# Shaping a nanobody against a WXG100 protein

A tryptophan stands out from a helix at the centre of this site, with arginines around it. The target is a WXG100 family type VII secretion protein from Micromonospora, possibly one domain of it, and the binder is a nanobody. All structures and binding effects here are computed, not measured.

Target: MARNPYTTAIINNLGIDAANLRNLAETHGFDSPIGQCADMIQSTIWEMQSAERAANDAVNKIREAAEQQAGNLTGTAGTYDASWLTTYAQRANEANQKITAGIERLTTFKRLLDVLLTNA

Starting nanobody, numbered sequentially: QVQLVESGGGLVQAGGSLRLSCAASGFTISNAFAHWYRQAPGKEREWVAAINGFSGRTHYADSVKGRFTISRDNAKNTVYLQMNSLKPEDTAVYYCNVDYIEDDGSLYDYWGQGTQVTVSA

A model of the two together, with the target as the first chain:
């Protein structure tokens, strides 16, 4: 079962208590500063989970397509077509950009949440 | 046991409508980020729509904006996809998928087995 190991490592390294995010939003209310911050962290984690899966899928597609192209170049398979490289490389890059942006957002919102909880 | 069960698929003429349901058990959808994906024969699985189960914020692929609406009913623990103005290119198996943070902080994703939607010209 895929557990999003990269996203998990990031939230652990940032000291984010993912299990408590729902409780913070419920306790303080969705519209409170703490509730909004917890929701933004939770939403960013979910976005990173999706981006991590998209990145892994794009890498797998590149691997599969490269194996097929190697066969074509040896003259043992069908038509030569390298247009896949641009498509899947762009998908991988877009997913990595989302992950990078997610890390930045988690870092910022975690810092803000810690301030809000200290001053509450 | 976590389960996601899709229903509501079927055969419909172009321009018609269908509503898909994804009934969840074993977790609360208000604490999950739910998605609809679809996969047509011979094509890659494609993301369609998503809803944040707590906030209710929705997201859509460009190909379905204005025609599809994702929603949820927390009392029934169910996510819906209202599909209007259906086109033959919407023909696919539609899958429900959730990203969920467990009470111990662990990250999980769950998938249903899918429901077939067929749009005839």
């Amino acid at each position: 079962m895929a557990r999003n190991p990269y996203t998990t490592a990031i939230i652990n390294n940032l000291g984010i208590d993912a299990a408590n995010l729902r409780n913070l939003a419920e306790t303080h209310g969705f519209d409170s500063p703490i509730g909004q911050c917890a929701d933004m962290i939770q939403s960013t984690i979910w976005e990173m989970q999706s981006a991590e899966r998209a990145a892994n899928d794009a890498v797998n597609k590149i691997r599969e397509a490269a194996e097929q192209q190697a066969g074509n170049l040896t003259g043992t398979a069908g038509t030569y077509d390298a247009s896949w490289l641009t498509t899947y490389a762009q998908r991988a890059n877009e997913a990595n950009q989302k992950i990078t942006a997610g890390i930045e957002r988690l870092t910022t919102f975690k810092r803000l949440l810690d301030v809000l909880l200290t001053n509450a | 046991q976590v389960q996601l069960v899709e229903s509501g698929g079927g055969l419909v003429q172009a321009g018609g409508s269908l509503r898909l349901s994804c009934a969840a058990s074993g977790f609360t959808i208000s604490n999950a980020f739910a998605h609809w994906y679809r996969q047509a024969p011979g094509k890659e699985r494609e993301w369609v729509a998503a809803i944040n189960g707590f906030s209710g914020r929705t997201h859509y692929a460009d190909s379905v904006k204005g025609r599809f609406t994702i929603s949820r009913d927390n009392a029934k623990n169910t996510v819906y996809l209202q599909m209007n103005s259906l086109k033959p290119e919407d023909t696919a198996v539609y899958y429900c998928n959730v990203d969920y943070i467990e009470d111990d902080g662990s990250l999980y994703d769950y998938w249903g087995q899918g429901t077939q939607v067929t749009v005839s010209a």

## Phenylalanine 33 to histidine

The binder's Phe33, in CDR1, rests against the target's Trp46. What does histidine do there?

Result: Predicted affinity is essentially unchanged, and the starting design stays. His33 also meets Trp46, so a smaller, more polar ring seems adequate.

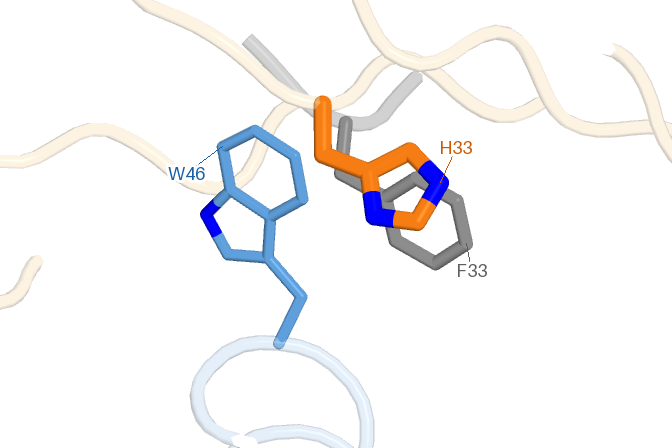
Phenylalanine 33 to histidine by target Trp46, with the old side chain gray, the new one orange and target residues blue. These views use one predicted model apiece and draw its polar contacts as dashes; the text goes by what most predictions agree on, which may be fewer bonds.

## Tyrosine 100 to arginine

In the binder's CDR3, Tyr100 only grazes target Trp46. How does arginine compare?

Result: Predicted affinity increases, making this the best design so far. Arg100 brushes target Trp46 and Gln49, while binder Asp99 loses its packing against Trp46. These contacts explain little, but a positive charge may balance the acidic CDR3.

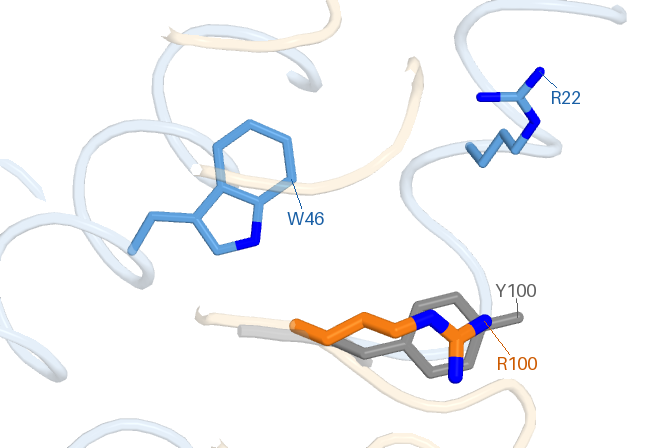
Tyrosine 100 to arginine, with target Arg22 and Trp46.

## Aspartate 99 to glycine

Binder Asp99 lies against target Gln49 and forms a salt bridge with Arg53. What happens with glycine?

Result: Predicted affinity falls sharply, and no reliable pose emerges. Glycine cannot pair with the arginine and probably loosens the loop.

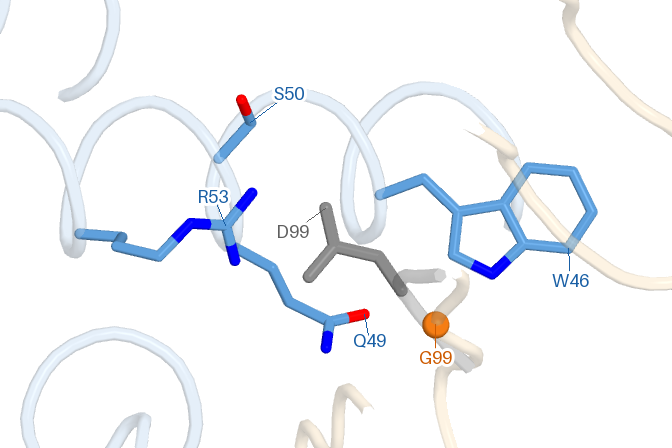
Aspartate 99 to glycine, overlaid on the earlier pose, with target Gln49 and Arg53.

## Glycine 105 to leucine, leucine 107 to asparagine

In CDR3, Gly105 skims target Ala18 and Ala19, while Leu107 nestles among target Asn4, Thr7, Ile11, Ile45 and Gln49. What if both change?

Result: Predicted affinity is much lower, and the binder's placement is uncertain. Asparagine may be too polar for that partly hydrophobic pocket, or Leu105 may crowd the loop.

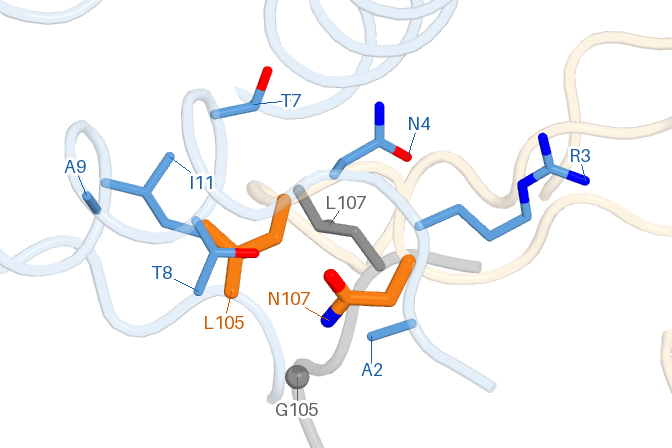
Glycine 105 to leucine and leucine 107 to asparagine, overlaid on the earlier pose, with target Asn4, Thr7 and Ile11.

## Alanine 32 to valine, leucine 107 to isoleucine

CDR1's Ala32 lightly contacts target Trp46, and binder Leu107 occupies the pocket by target Ile11 and Ile45. How do these conservative substitutions fare?

Result: A large decrease in predicted affinity follows, without a dependable pose. Both new side chains branch near the backbone, and either might fit poorly.

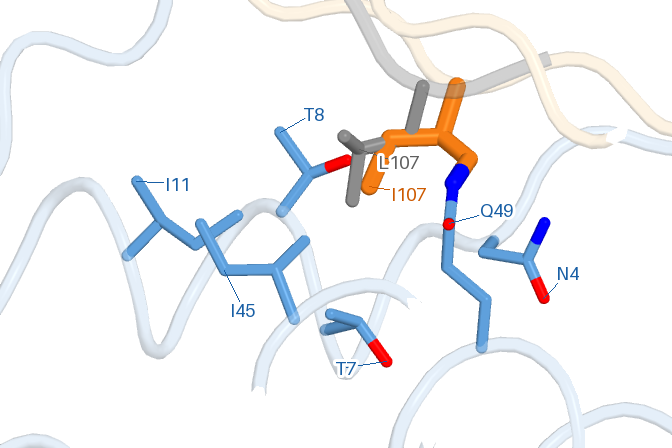
Leucine 107 to isoleucine, with target Ile11 and Ile45.

## Arginine 100 to glycine

Binder Arg100 makes only glancing contact with target Trp46 and Gln49. What does removing its side chain do?

Result: Predicted affinity decreases greatly. Gly100 still grazes Gln49, but binder Asn52 switches its hydrogen bond from target Ser43 to Asp39, and binder Ile101 leaves target Gln42. Such shifts suggest that position 100 helps set the loop's shape.

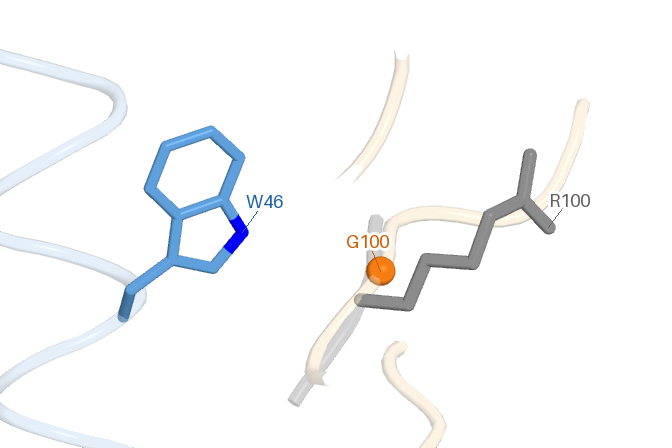
Arginine 100 to glycine, with target Trp46.

## Arginine 100 to asparagine

Can a short, neutral amide stand in for binder Arg100 at the edge of target Trp46 and Gln49?

Result: Predicted affinity is lower, so arginine stays. Asn100 makes no lasting target contact. CDR3 gains hydrogen bonds to target Ala2, Arg3 and Asn4, but loses packing against Ile45 and a backbone hydrogen bond to Gln49, apparently a poor trade.

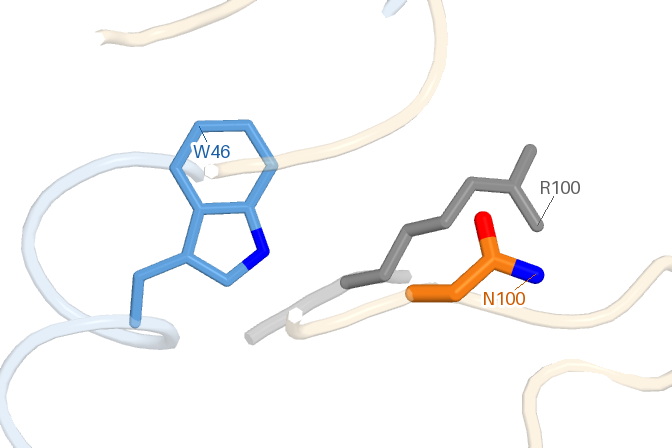
Arginine 100 to asparagine, with target Trp46.

## Phenylalanine 33 to tyrosine, isoleucine 101 to leucine

Binder Phe33 and Ile101 both lean on target Trp46, and Ile101 also meets Ala18, Gln42 and Ile45. What follows from changing both?

Result: Predicted affinity drops steeply, and the complex cannot be placed with confidence. This variant alone cannot separate the added hydroxyl from the altered branching.

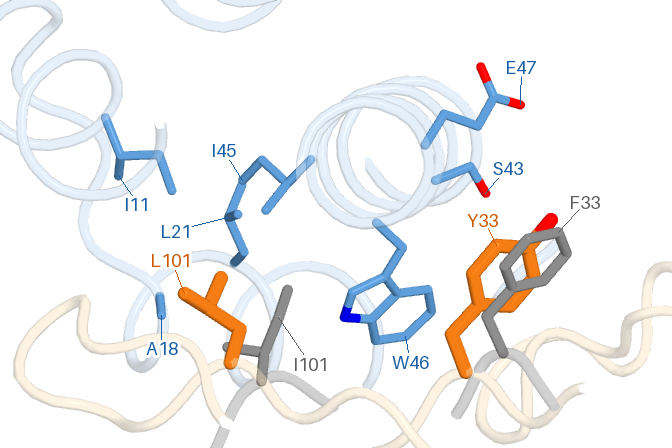
Phenylalanine 33 to tyrosine and isoleucine 101 to leucine, with target Ala18, Ile45 and Trp46.

## Arginine 100 to leucine, leucine 107 to tyrosine

Binder Arg100 brushes target Trp46 and Gln49, while Leu107 sits by target Ile11 and Ile45. How does this pair of substitutions perform?

Result: No trustworthy pose appears, and predicted affinity is far lower. The lost charge, the bulkier ring or both could be responsible.

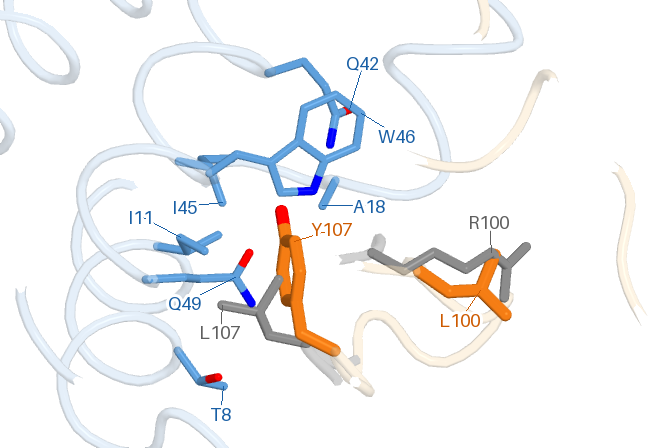
Arginine 100 to leucine and leucine 107 to tyrosine, with target Ile11, Ile45 and Trp46.

## Serine 30 to threonine, leucine 107 to tyrosine

CDR1's Ser30 just reaches target Arg22. What if it changes along with binder Leu107, in the target's Ile11 pocket?

Result: Predicted affinity decreases sharply, leaving the pose unresolved. Tyr107, shared with the previous variant, may be too large, though it is never tested alone.

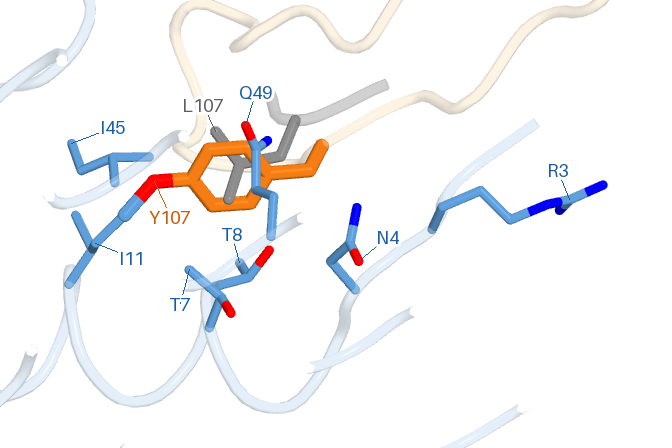
Leucine 107 to tyrosine, with target Thr7, Ile11 and Ile45.

## Alanine 32 to valine, asparagine 97 to tyrosine

Binder Ala32 skims target Trp46, and Asn97, at the base of CDR3, hydrogen-bonds to target Arg53. What do larger residues do here?

Result: Predicted affinity is much lower, with no settled pose. Val32 appears in an earlier large loss too, so it is suspect, but its effect is not isolated.

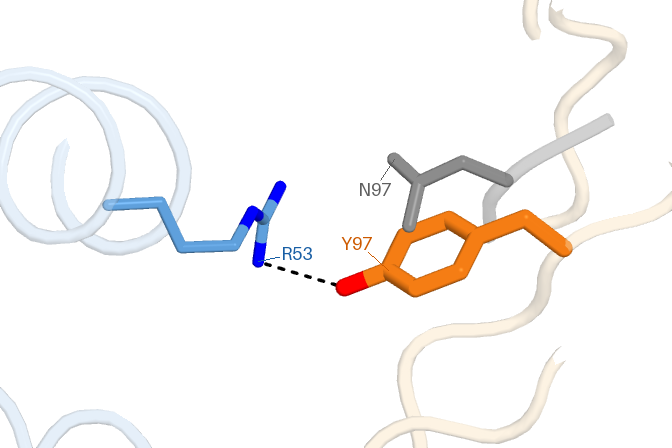
Asparagine 97 to tyrosine, with target Arg53.

## Phenylalanine 33 to tyrosine

What happens when binder Phe33, against target Trp46, gains a hydroxyl and nothing else changes?

Result: Predicted affinity is higher, and this variant, which retains Arg100, becomes the best design so far. Tyr33 keeps Trp46 and also reaches target Glu47, whose polarity may suit the hydroxyl. This points to Leu101 as the likely problem in the earlier pairing.

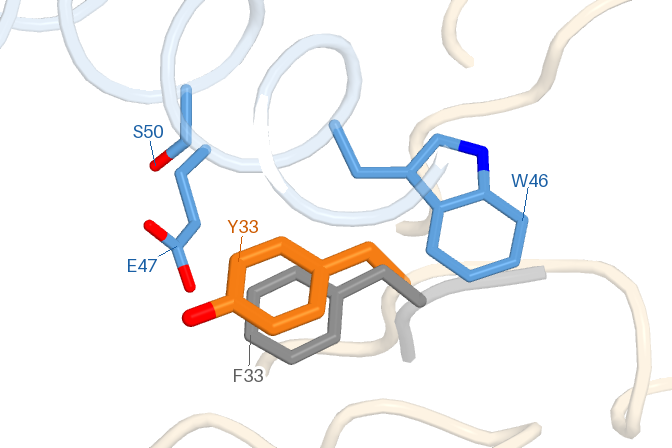
Phenylalanine 33 to tyrosine, with target Trp46 and Glu47.

## Asparagine 31 to tryptophan, alanine 32 to tryptophan

In CDR1, Asn31 lies against target Arg22 and hydrogen-bonds to it, while Ala32 grazes target Trp46. How do two big rings fare?

Result: The pose becomes unreliable as predicted affinity decreases greatly. The rings may overcrowd CDR1, and the asparagine's hydrogen bond is probably lost.

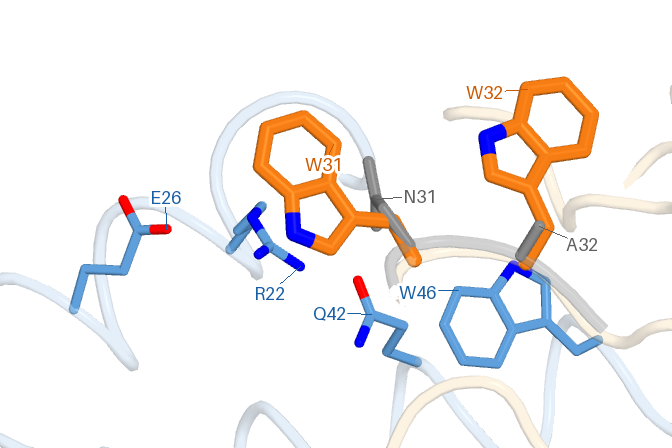
Asparagine 31 and alanine 32 to tryptophan, overlaid on the earlier pose, with target Arg22 and Trp46.

## Arginine 100 to isoleucine

Binder Arg100 now makes a backbone hydrogen bond with target Gln49. What does isoleucine change?

Result: Predicted affinity decreases. Ile100 merely brushes Trp46 and Gln49, although binder Asp99 gains a hydrogen bond to target Ser50 and Asp109 a salt bridge to target Arg3. Again, the loop seems to prefer a long, positive side chain here.

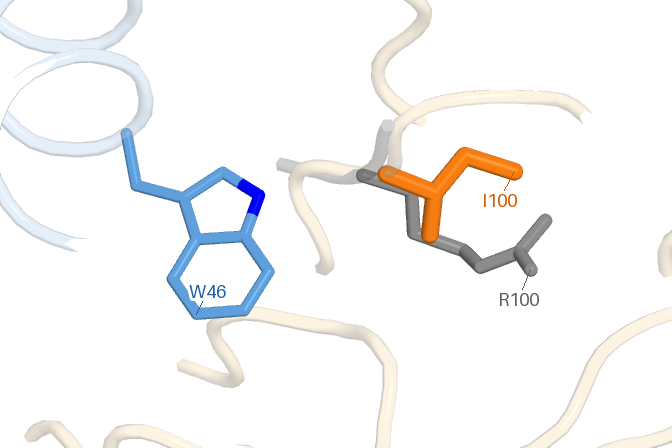
Arginine 100 to isoleucine, with target Trp46.

## Asparagine 52 to leucine

CDR2's Asn52 hydrogen-bonds to target Ser43 and rests on Trp46. What about a nonpolar residue of similar size?

Result: Predicted affinity is far lower, and no convincing pose is found. Leucine's side chain cannot hydrogen-bond, which probably leaves Ser43 without its partner.

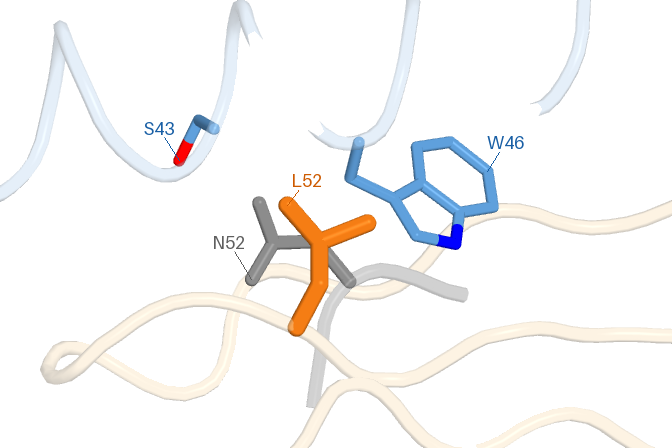
Asparagine 52 to leucine, with target Ser43 and Trp46.

## Tyrosine 33 to tryptophan

Binder Tyr33 spans target Trp46 and Glu47. What does a larger ring do?

Result: There is a steep decrease in predicted affinity. Trp33 contacts target Gln42, Ser43 and Trp46 but leaves Glu47, and binder Asn52 loses its packing against Trp46. The double ring probably displaces its neighbour.

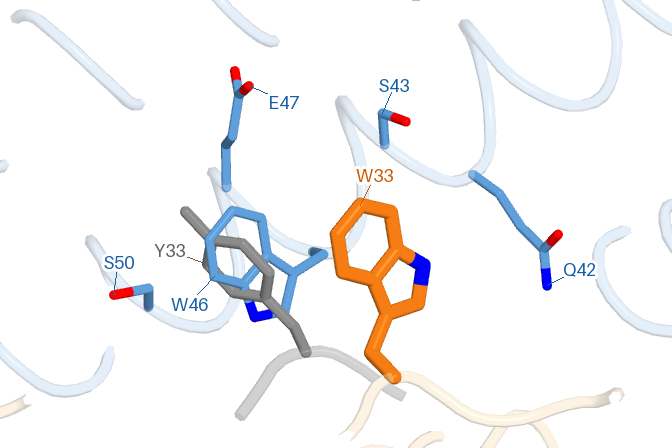
Tyrosine 33 to tryptophan, with target Gln42, Ser43, Trp46 and Glu47.

## Tyrosine 33 to glutamate, leucine 107 to histidine

Binder Tyr33 covers target Trp46 and Glu47, and Leu107 fills the hollow by target Ile11 and Ile45. How do polar replacements compare?

Result: Predicted affinity is much lower, and the binding mode is unclear. Glu33 may repel Glu47, and His107 may suit the pocket poorly.

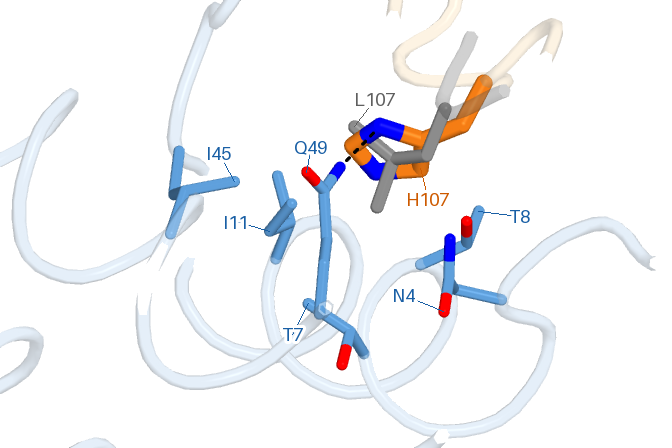
Leucine 107 to histidine, with target Ile11, Ile45 and Gln49.

## Asparagine 97 to tryptophan, arginine 100 to lysine

Binder Asn97 hydrogen-bonds to target Arg53, and Arg100 has its backbone hydrogen bond with target Gln49. What comes of replacing both?

Result: Predicted affinity increases, and both substitutions are kept. Trp97 lies against Arg53, possibly in a cation–π interaction. Lys100 preserves the charge and the backbone bond, and binder Asp109 gains a salt bridge to target Arg3. Neither substitution can be credited alone.

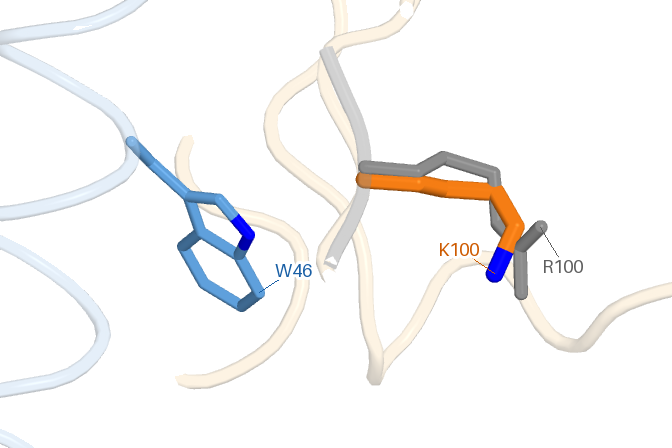
Arginine 100 to lysine, with target Trp46.

## What this target wants

The best design overall carries Tyr33, Trp97 and Lys100. Its predicted affinity is much higher than the starting design's, and its modelled interface is moderately confident.

Final nanobody: QVQLVESGGGLVQAGGSLRLSCAASGFTISNAYAHWYRQAPGKEREWVAAINGFSGRTHYADSVKGRFTISRDNAKNTVYLQMNSLKPEDTAVYYCWVDKIEDDGSLYDYWGQGTQVTVSA

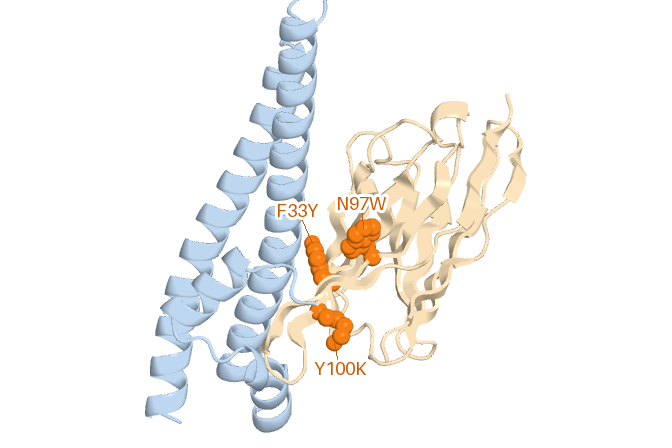
The final complex, with the target pale blue, the binder pale orange and side chains that differ from the start as orange spheres.

The predictions favor surrounding target Trp46 with a single aromatic ring at binder position 33, preferably tyrosine, a hydrogen-bonding asparagine at 52 and isoleucine at 101. Target Arg53 is met by the binder's acidic Asp99 and Asp109 and by the Trp97 ring. Position 100 does best with a long, positive side chain, despite little direct contact. Leucine appears to suit position 107, by target Ile11 and Ile45, although every replacement there comes with another substitution.

The predictions argue against glycine at binder positions 99 and 100, asparagine or isoleucine at 100, leucine at 52 and tryptophan at 33. Less certainly, they also disfavor leucine at 101 and added bulk at 32.